# Fitting a nanobody to an ankyrin repeat surface

This site on an ankyrin repeat domain-containing protein from an unclassified Streptomyces poses a mixed chemical problem. Its helices expose nonpolar side chains among acidic and basic ones, beside a loop rich in proline and arginine. A binder has to cover the greasy surface while accommodating the surrounding charges.

Target sequence: MARPPPRDRPGDPHPGGGRGRPDGPLRRSTRRDPDLHEAAALGLLDRVAEFLAAGSVPADELTAAFWSACHGGQLSTARYLLSERVDLDWIGYGAATPLDIALTSRNEDLIAWLRTVGAPTRAELPPA

Starting nanobody (VHH): EVQLVESGGGLVQAGGSLRLSCVASGINIKDHNMAWYRQPPGNERDWVATIYEDMIFSADSVKGRFTVSRDNAKNTLYLQMNSLEPEDTATYYCWDKNNDIWGQGTLVTVSS

A model of the two together, with the target as the first chain:
Amino acid sequence: MARPPPRDRPGDPHPGGGRGRPDGPLRRSTRRDPDLHEAAALGLLDRVAEFLAAGSVPADELTAAFWSACHGGQLSTARYLLSERVDLDWIGYGAATPLDIALTSRNEDLIAWLRTVGAPTRAELPPA
Amino acid sequence: EVQLVESGGGLVQAGGSLRLSCVASGINIKDHNMAWYRQPPGNERDWVATIYEDMIFSADSVKGRFTVSRDNAKNTLYLQMNSLEPEDTATYYCWDKNNDIWGQGTLVTVSS
């Protein structure tokens, strides 16, 4: 038998998710099911796992979710997302790499882990 | 050559238990994102559970009843299935997400 494909859709329904009203770097207070990047920031690891299980998540969405996990200080979520080959050098909101934004979280374990996996600050990246 | 071989499926009464195994070769599963999926008859394949490093996740439909684990020395992934229900009837597959390699599947049938 050829390999069975992953599901075409998310494993859980994503009913009207995080696209209802625009969210900046901070989530709105309205109650809805979180999208991937909100789930990452909140450390909702089961939800993140469900999004990743539903099929291919585009590389840019994976990287944005990783950055969001670092923003939320969510070490376990960031570790899981790294299994998906995210771009550690990505420059997100506020011109911050994942390590830059993690430094504002004051989660020392997350910061130390990011160093062990080779995540740079913006200042450590080659000039543009 | 990466290869995954599932075993342990069979016919079981509702409320029963089974343990599935997935023996890997050509990779070291301790470093990989490994998962179980299932395909019920006539339906699309559904995610069941994932293990990566010390992190374990499972679908809401099986949470509390199914447990994924691994034995790194035997290079084997496990799925312990308890409190089985007829809705759990499916072919169960293990998946190495890093290499996008699936096993052949093992059939679990849960009778009323």

All structures and changes in binding described here are predicted rather than measured. Residues are numbered sequentially along each chain, not by an antibody scheme. Each variant is built from and compared with the parent sequence, meaning the best design so far.

## 1. Y52H

Q: Tyr52, in the binder's CDR2 loop, rests against target Tyr80 and Ser83. What does Y52H do?

A: The variant is inferior by the score, so Tyr52 stays. Its binding geometry is too uncertain to assign contacts. Histidine's smaller, more polar ring may cover target Tyr80 less well.

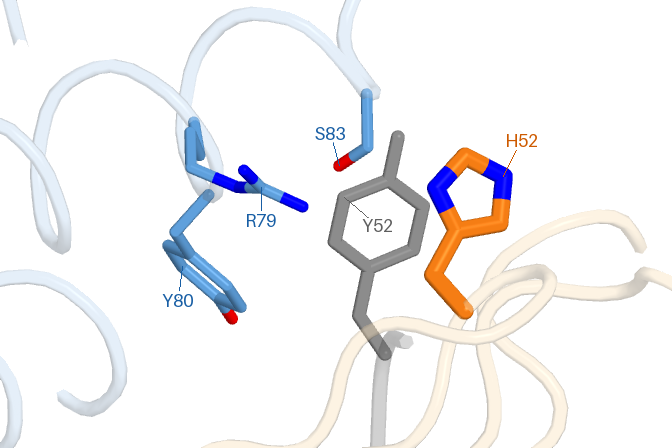
Y52H, with the old side chain in gray, the new one in orange, and target Arg79, Tyr80 and Ser83 in blue. The close-ups each come from a single predicted structure, whose polar contacts are dashed; some don't hold up in repeat predictions, and the text doesn't count them.

## 2. D54P

Q: CDR2's Asp54 forms a salt bridge with target Arg79. How does D54P fare?

A: By the score it is inferior, and it is dropped. No reliable complex emerges, but proline removes the charge and restricts the backbone, and either could be responsible.

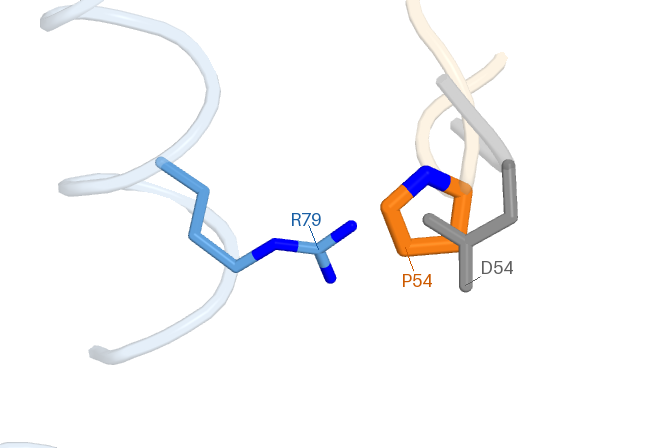
D54P shown with target Arg79.

## 3. M55H

Q: Met55 in CDR2 lies against target Ser76, Arg79 and Tyr80. What follows from M55H?

A: The result is inferior by the score, and methionine remains. The new contacts are uncertain. A rigid, polar ring plausibly suits this patch less than a pliable nonpolar chain.

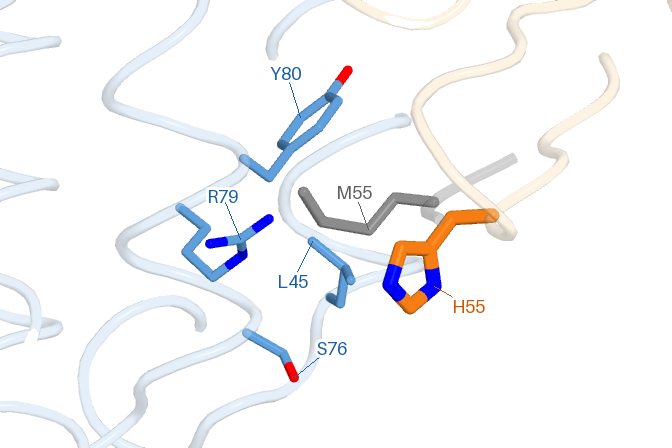
M55H with target Leu45, Ser76, Arg79 and Tyr80.

## 4. D100Y

Q: Asp100, in the binder's CDR3 loop, has no persistent contact with the target. What is the effect of D100Y?

A: This variant is inferior by the score and is discarded. It has no dependable placement, and contacts do not explain the loss. Perhaps aspartate's charge attracts the target's arginine-rich loop from a distance.

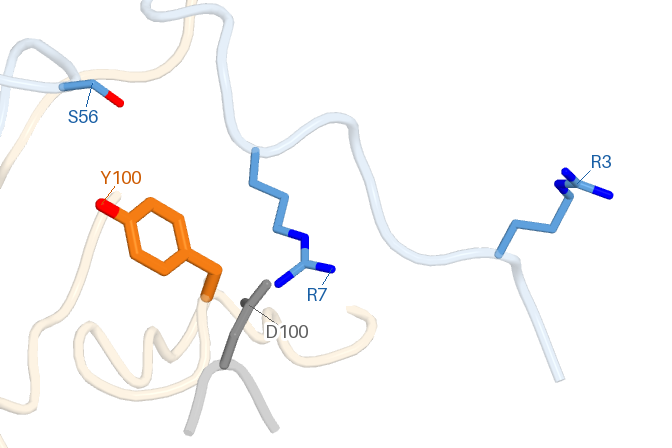
D100Y with target Arg3, Arg7 and Ser56.

## 5. K97M

Q: CDR3's Lys97 leans on target Glu84 and forms a salt bridge with it. How does K97M compare?

A: Methionine is inferior by the score, so lysine stays. The modelled complex is unreliable. Since methionine offers a long chain without a charge, losing the ion pair is a likely cause.

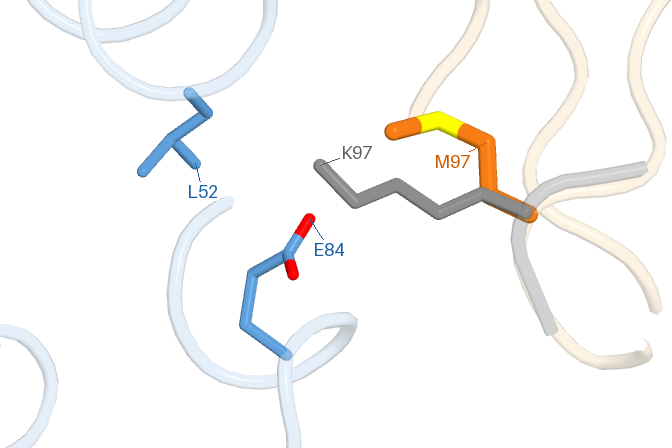
K97M with target Leu52 and Glu84.

## 6. D100N

Q: D100N gives binder Asp100, which lacks a steady partner, an amide in place of its carboxylate. What happens?

A: The mutation proves inferior by the score and is not kept. No contacts can be trusted, but asparagine nearly preserves the shape, which suggests that the charge matters.

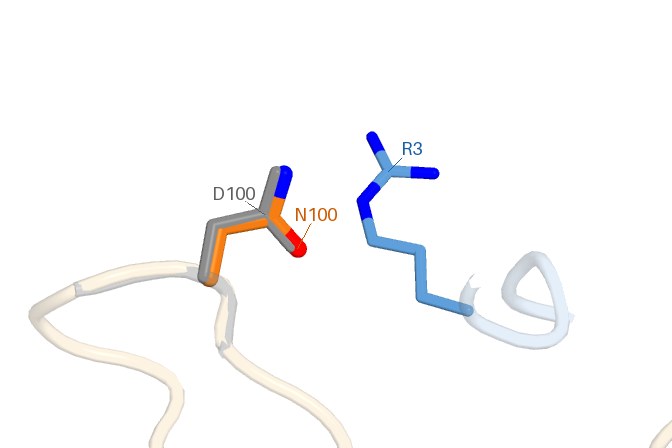
D100N shown with target Arg3.

## 7. Y52I

Q: Y52I puts a branched aliphatic chain where binder Tyr52 meets target Tyr80 and Ser83. How does it do?

A: It is inferior by the score, and the parent sequence stands. Its position on the target is unresolved. Hydrophobicity alone seems insufficient, perhaps because isoleucine lacks tyrosine's reach and flat face.

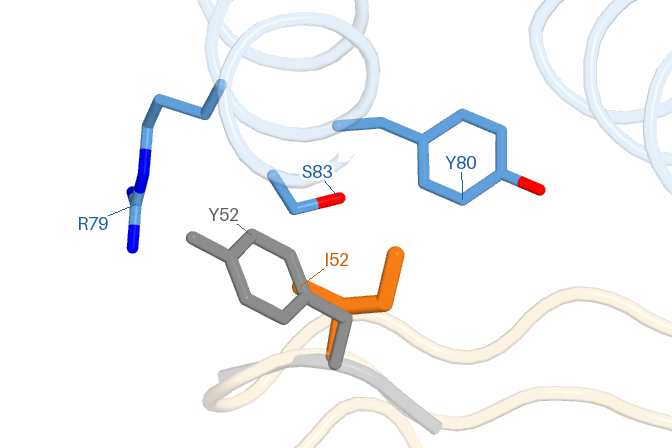
Y52I with target Arg79, Tyr80 and Ser83.

## 8. Y52W

Q: Y52W enlarges the binder ring that touches target Tyr80 and Ser83. What is the outcome?

A: Tryptophan is inferior by the score and is set aside. The prediction settles on no clear arrangement. The indole may be too bulky, or tyrosine's hydroxyl may be missed.

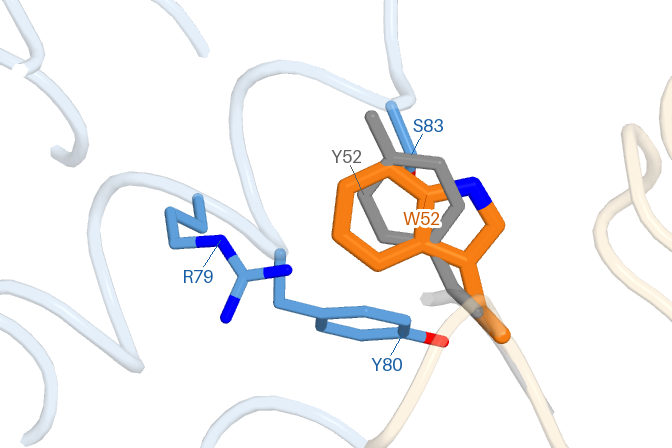
Y52W with target Arg79, Tyr80 and Ser83.

## 9. M55W

Q: M55W places a large aromatic group where binder Met55 contacts target Ser76, Arg79 and Tyr80. What results?

A: The variant is inferior by the score, leaving Met55 in place. Its interface cannot be read reliably, though a broad, rigid ring may fit poorly against these helical residues.

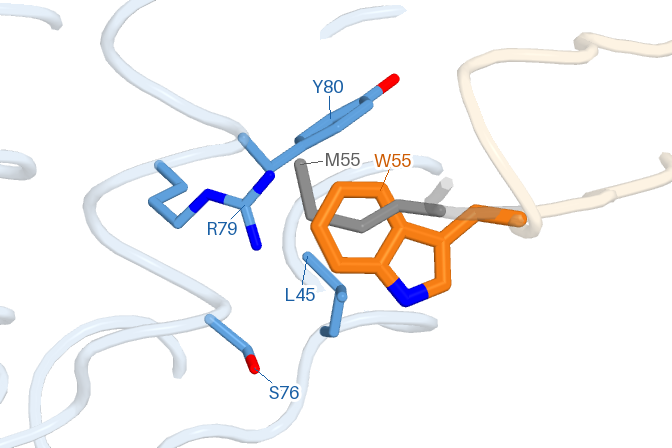
M55W with target Leu45, Ser76, Arg79 and Tyr80.

## 10. K97N

Q: K97N swaps the binder lysine paired with target Glu84 for a short amide. How does it fare?

A: By the score, asparagine is inferior and is rejected. The geometry is in doubt, but a neutral polar group apparently cannot replace lysine's charge and reach.

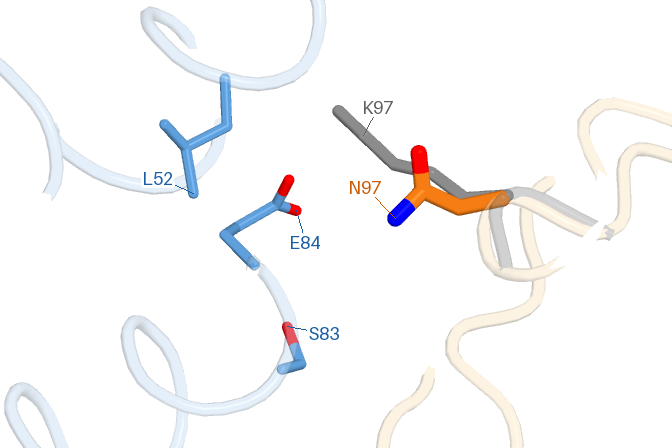
K97N with target Leu52, Ser83 and Glu84.

## 11. Y52N

Q: Y52N replaces the binder ring beside target Tyr80 and Ser83 with a small polar side chain. What happens?

A: This mutation is inferior by the score, and tyrosine is retained. No trustworthy binding mode appears. Asparagine can form hydrogen bonds but probably supplies too little packing surface.

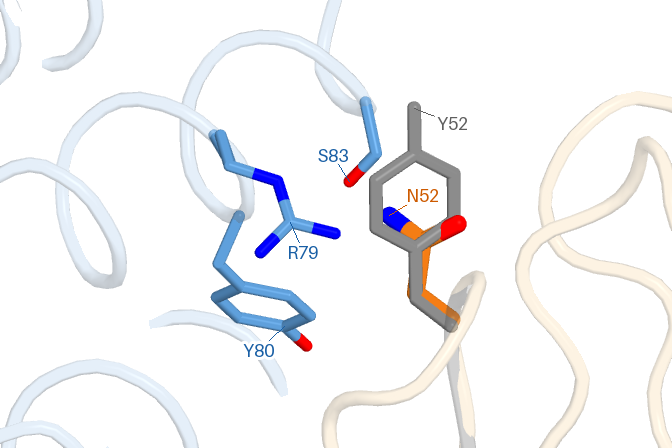
Y52N with target Arg79, Tyr80 and Ser83.

## 12. M55T

Q: M55T shortens the binder side chain that spans target Ser76, Arg79 and Tyr80. How does it compare?

A: Threonine is inferior by the score, so the parent sequence is unchanged. Its contacts remain undetermined. It may be too short and polar to cover the patch.

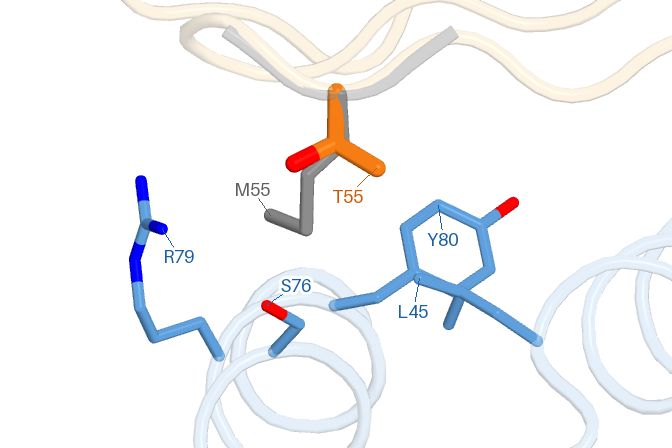
M55T with target Leu45, Ser76, Arg79 and Tyr80.

## 13. K97P

Q: K97P puts proline where binder Lys97 pairs with target Glu84. What is the effect?

A: The variant is inferior by the score and goes no further. It cannot be placed with confidence. Like methionine and asparagine, proline gives up the charge, and it may also distort CDR3.

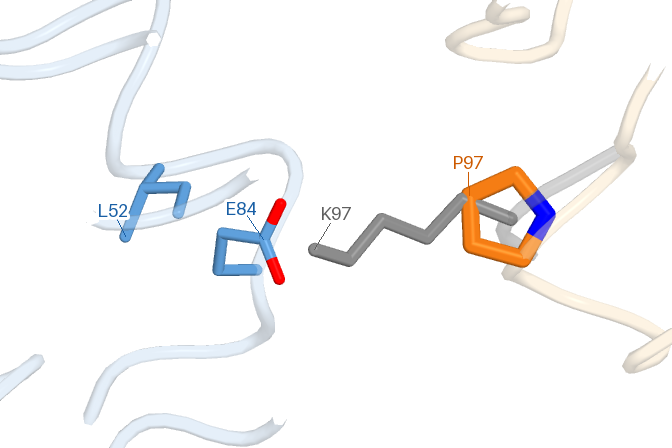
K97P with target Leu52 and Glu84.

## 14. N98Y

Q: Asn98 in CDR3 only grazes target Arg85. What does N98Y do?

A: It is superior by the score and becomes the parent sequence. The nanobody shifts on the target, yet its Tyr98 makes no lasting contact there. The contacts do not explain the gain, which might arise indirectly through the loop's shape.

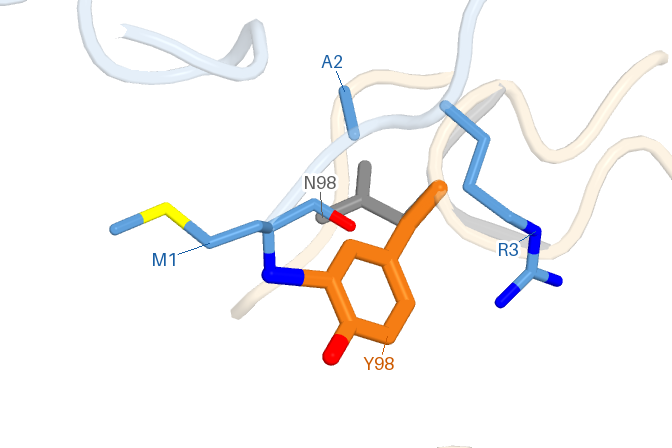
N98Y with target Met1, Ala2 and Arg3.

## 15. F57M

Q: In the parent sequence carrying N98Y, CDR2's Phe57 sits against target Leu45, Asp46, Ala49 and Tyr80. How does F57M fare?

A: By the score it is far superior, and it is carried forward. Met57 touches the same target residues, but the nanobody repositions. Binder Trp47 gains packing against target Ala49, while target Asp46 gains a backbone hydrogen bond from binder Ser58 and a salt bridge with binder Lys63. Packing is lost between binder Asn33 and target Ser83, and between binder Lys97 and target Glu84.

A reasonable inference is that flexible methionine covers the nonpolar patch while letting its neighbours settle in a way the rigid phenyl ring hinders.

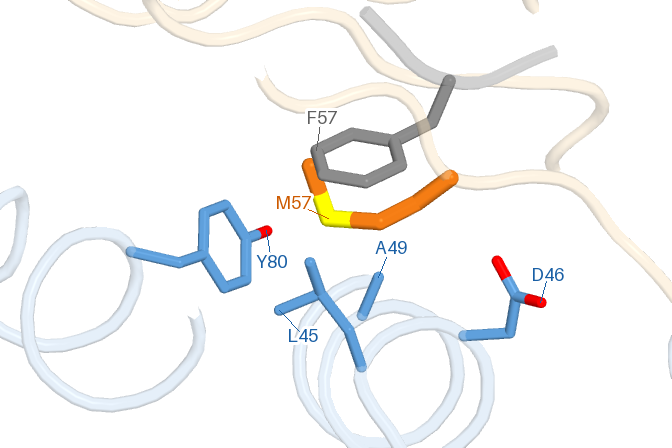
F57M with target Leu45, Asp46, Ala49 and Tyr80.

## 16. M55L

Q: With F57M/N98Y in place, binder Met55 contacts target Leu45, Ser76, Arg79 and Tyr80. What follows from M55L?

A: Leucine is superior by the score and joins the parent sequence. It keeps the same partners, while binder Thr50 gains packing against target Tyr80 and binder Tyr52 against target Arg79.

Leucine is nonpolar and similar to methionine in volume but more compact, which may let CDR2 sit closer. The losses with histidine, tryptophan and threonine, though seen in the starting design, also fit a preference for a medium-sized aliphatic chain.

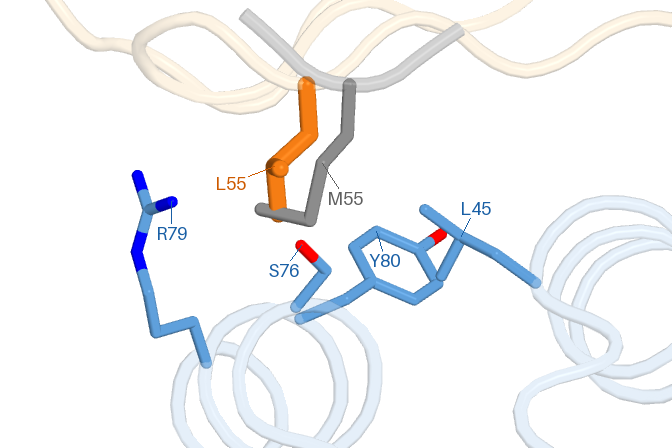
M55L with target Leu45, Ser76, Arg79 and Tyr80.

## 17. D100L

Q: In the M55L/F57M/N98Y parent sequence, binder Asp100 forms a salt bridge with target Arg3. How does D100L compare?

A: The variant is inferior by the score, so aspartate stays. Leu100 finds no steady partner, and the nanobody moves. Binder Lys97 regains packing against target Glu84, and binder Asp60 is no longer close to the like charge of target Glu50.

These changes apparently fail to repay the lost salt bridge. Tyrosine and asparagine remove the same negative charge, making it a plausible common cause.

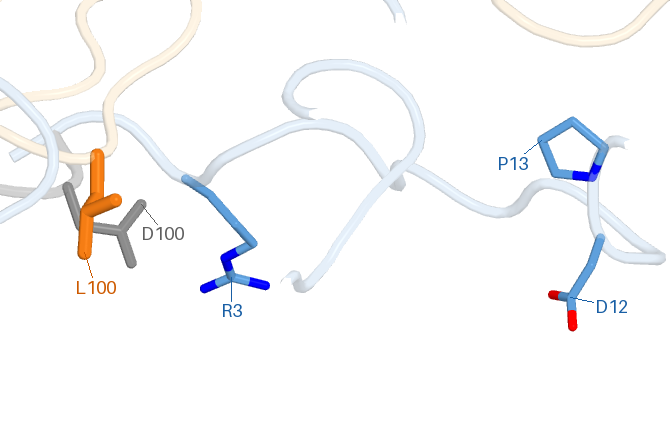
D100L with target Arg3, Asp12 and Pro13.

## The best design and what this target wants

The best design is M55L/F57M/N98Y. It is far superior to the start by the score, and its interface is predicted with confidence.

Final sequence: EVQLVESGGGLVQAGGSLRLSCVASGINIKDHNMAWYRQPPGNERDWVATIYEDLIMSADSVKGRFTVSRDNAKNTLYLQMNSLEPEDTATYYCWDKYNDIWGQGTLVTVSS

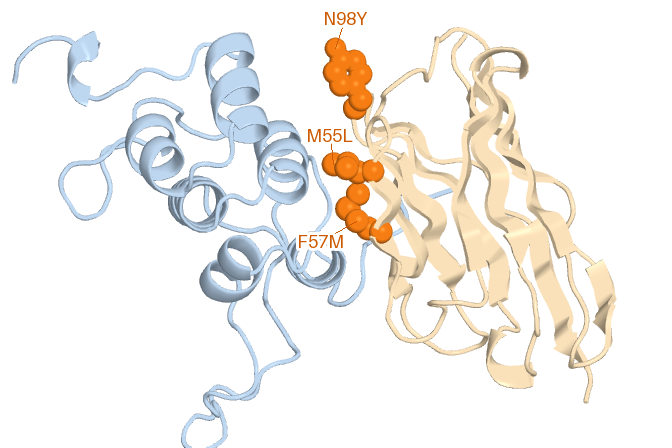
The whole final complex, with the target pale blue, the binder pale orange and the side chains changed by M55L/F57M/N98Y as orange spheres.

The predictions favor a CDR2 that fits closely around target Tyr80 and the neighbouring Leu45 and Ala49. On the binder, that means compact, nonpolar leucine at 55, flexible methionine at 57 and tyrosine at 52, supported by Thr50 and framework Trp47. Tyrosine is also favored at binder position 98, for reasons the contacts leave open.

Around this core, the predictions favor complementary charges: binder Asp54 with target Arg79, binder Lys97 with target Glu84, and binder Asp100 with target Arg3. The model also pairs binder Glu53 with target Arg79 and binder Lys63 with target Asp46, though no variant tests them directly.

The computed results argue against removing the binder's charges at 54, 97 or 100, replacing its Tyr52, or putting polar or bulky aromatic side chains at 55. Most of those variants lack a reliable structure, so the explanations remain tentative. Overall, predicted binding is best with moderately sized nonpolar side chains beside Tyr52 and the surrounding salt bridges intact.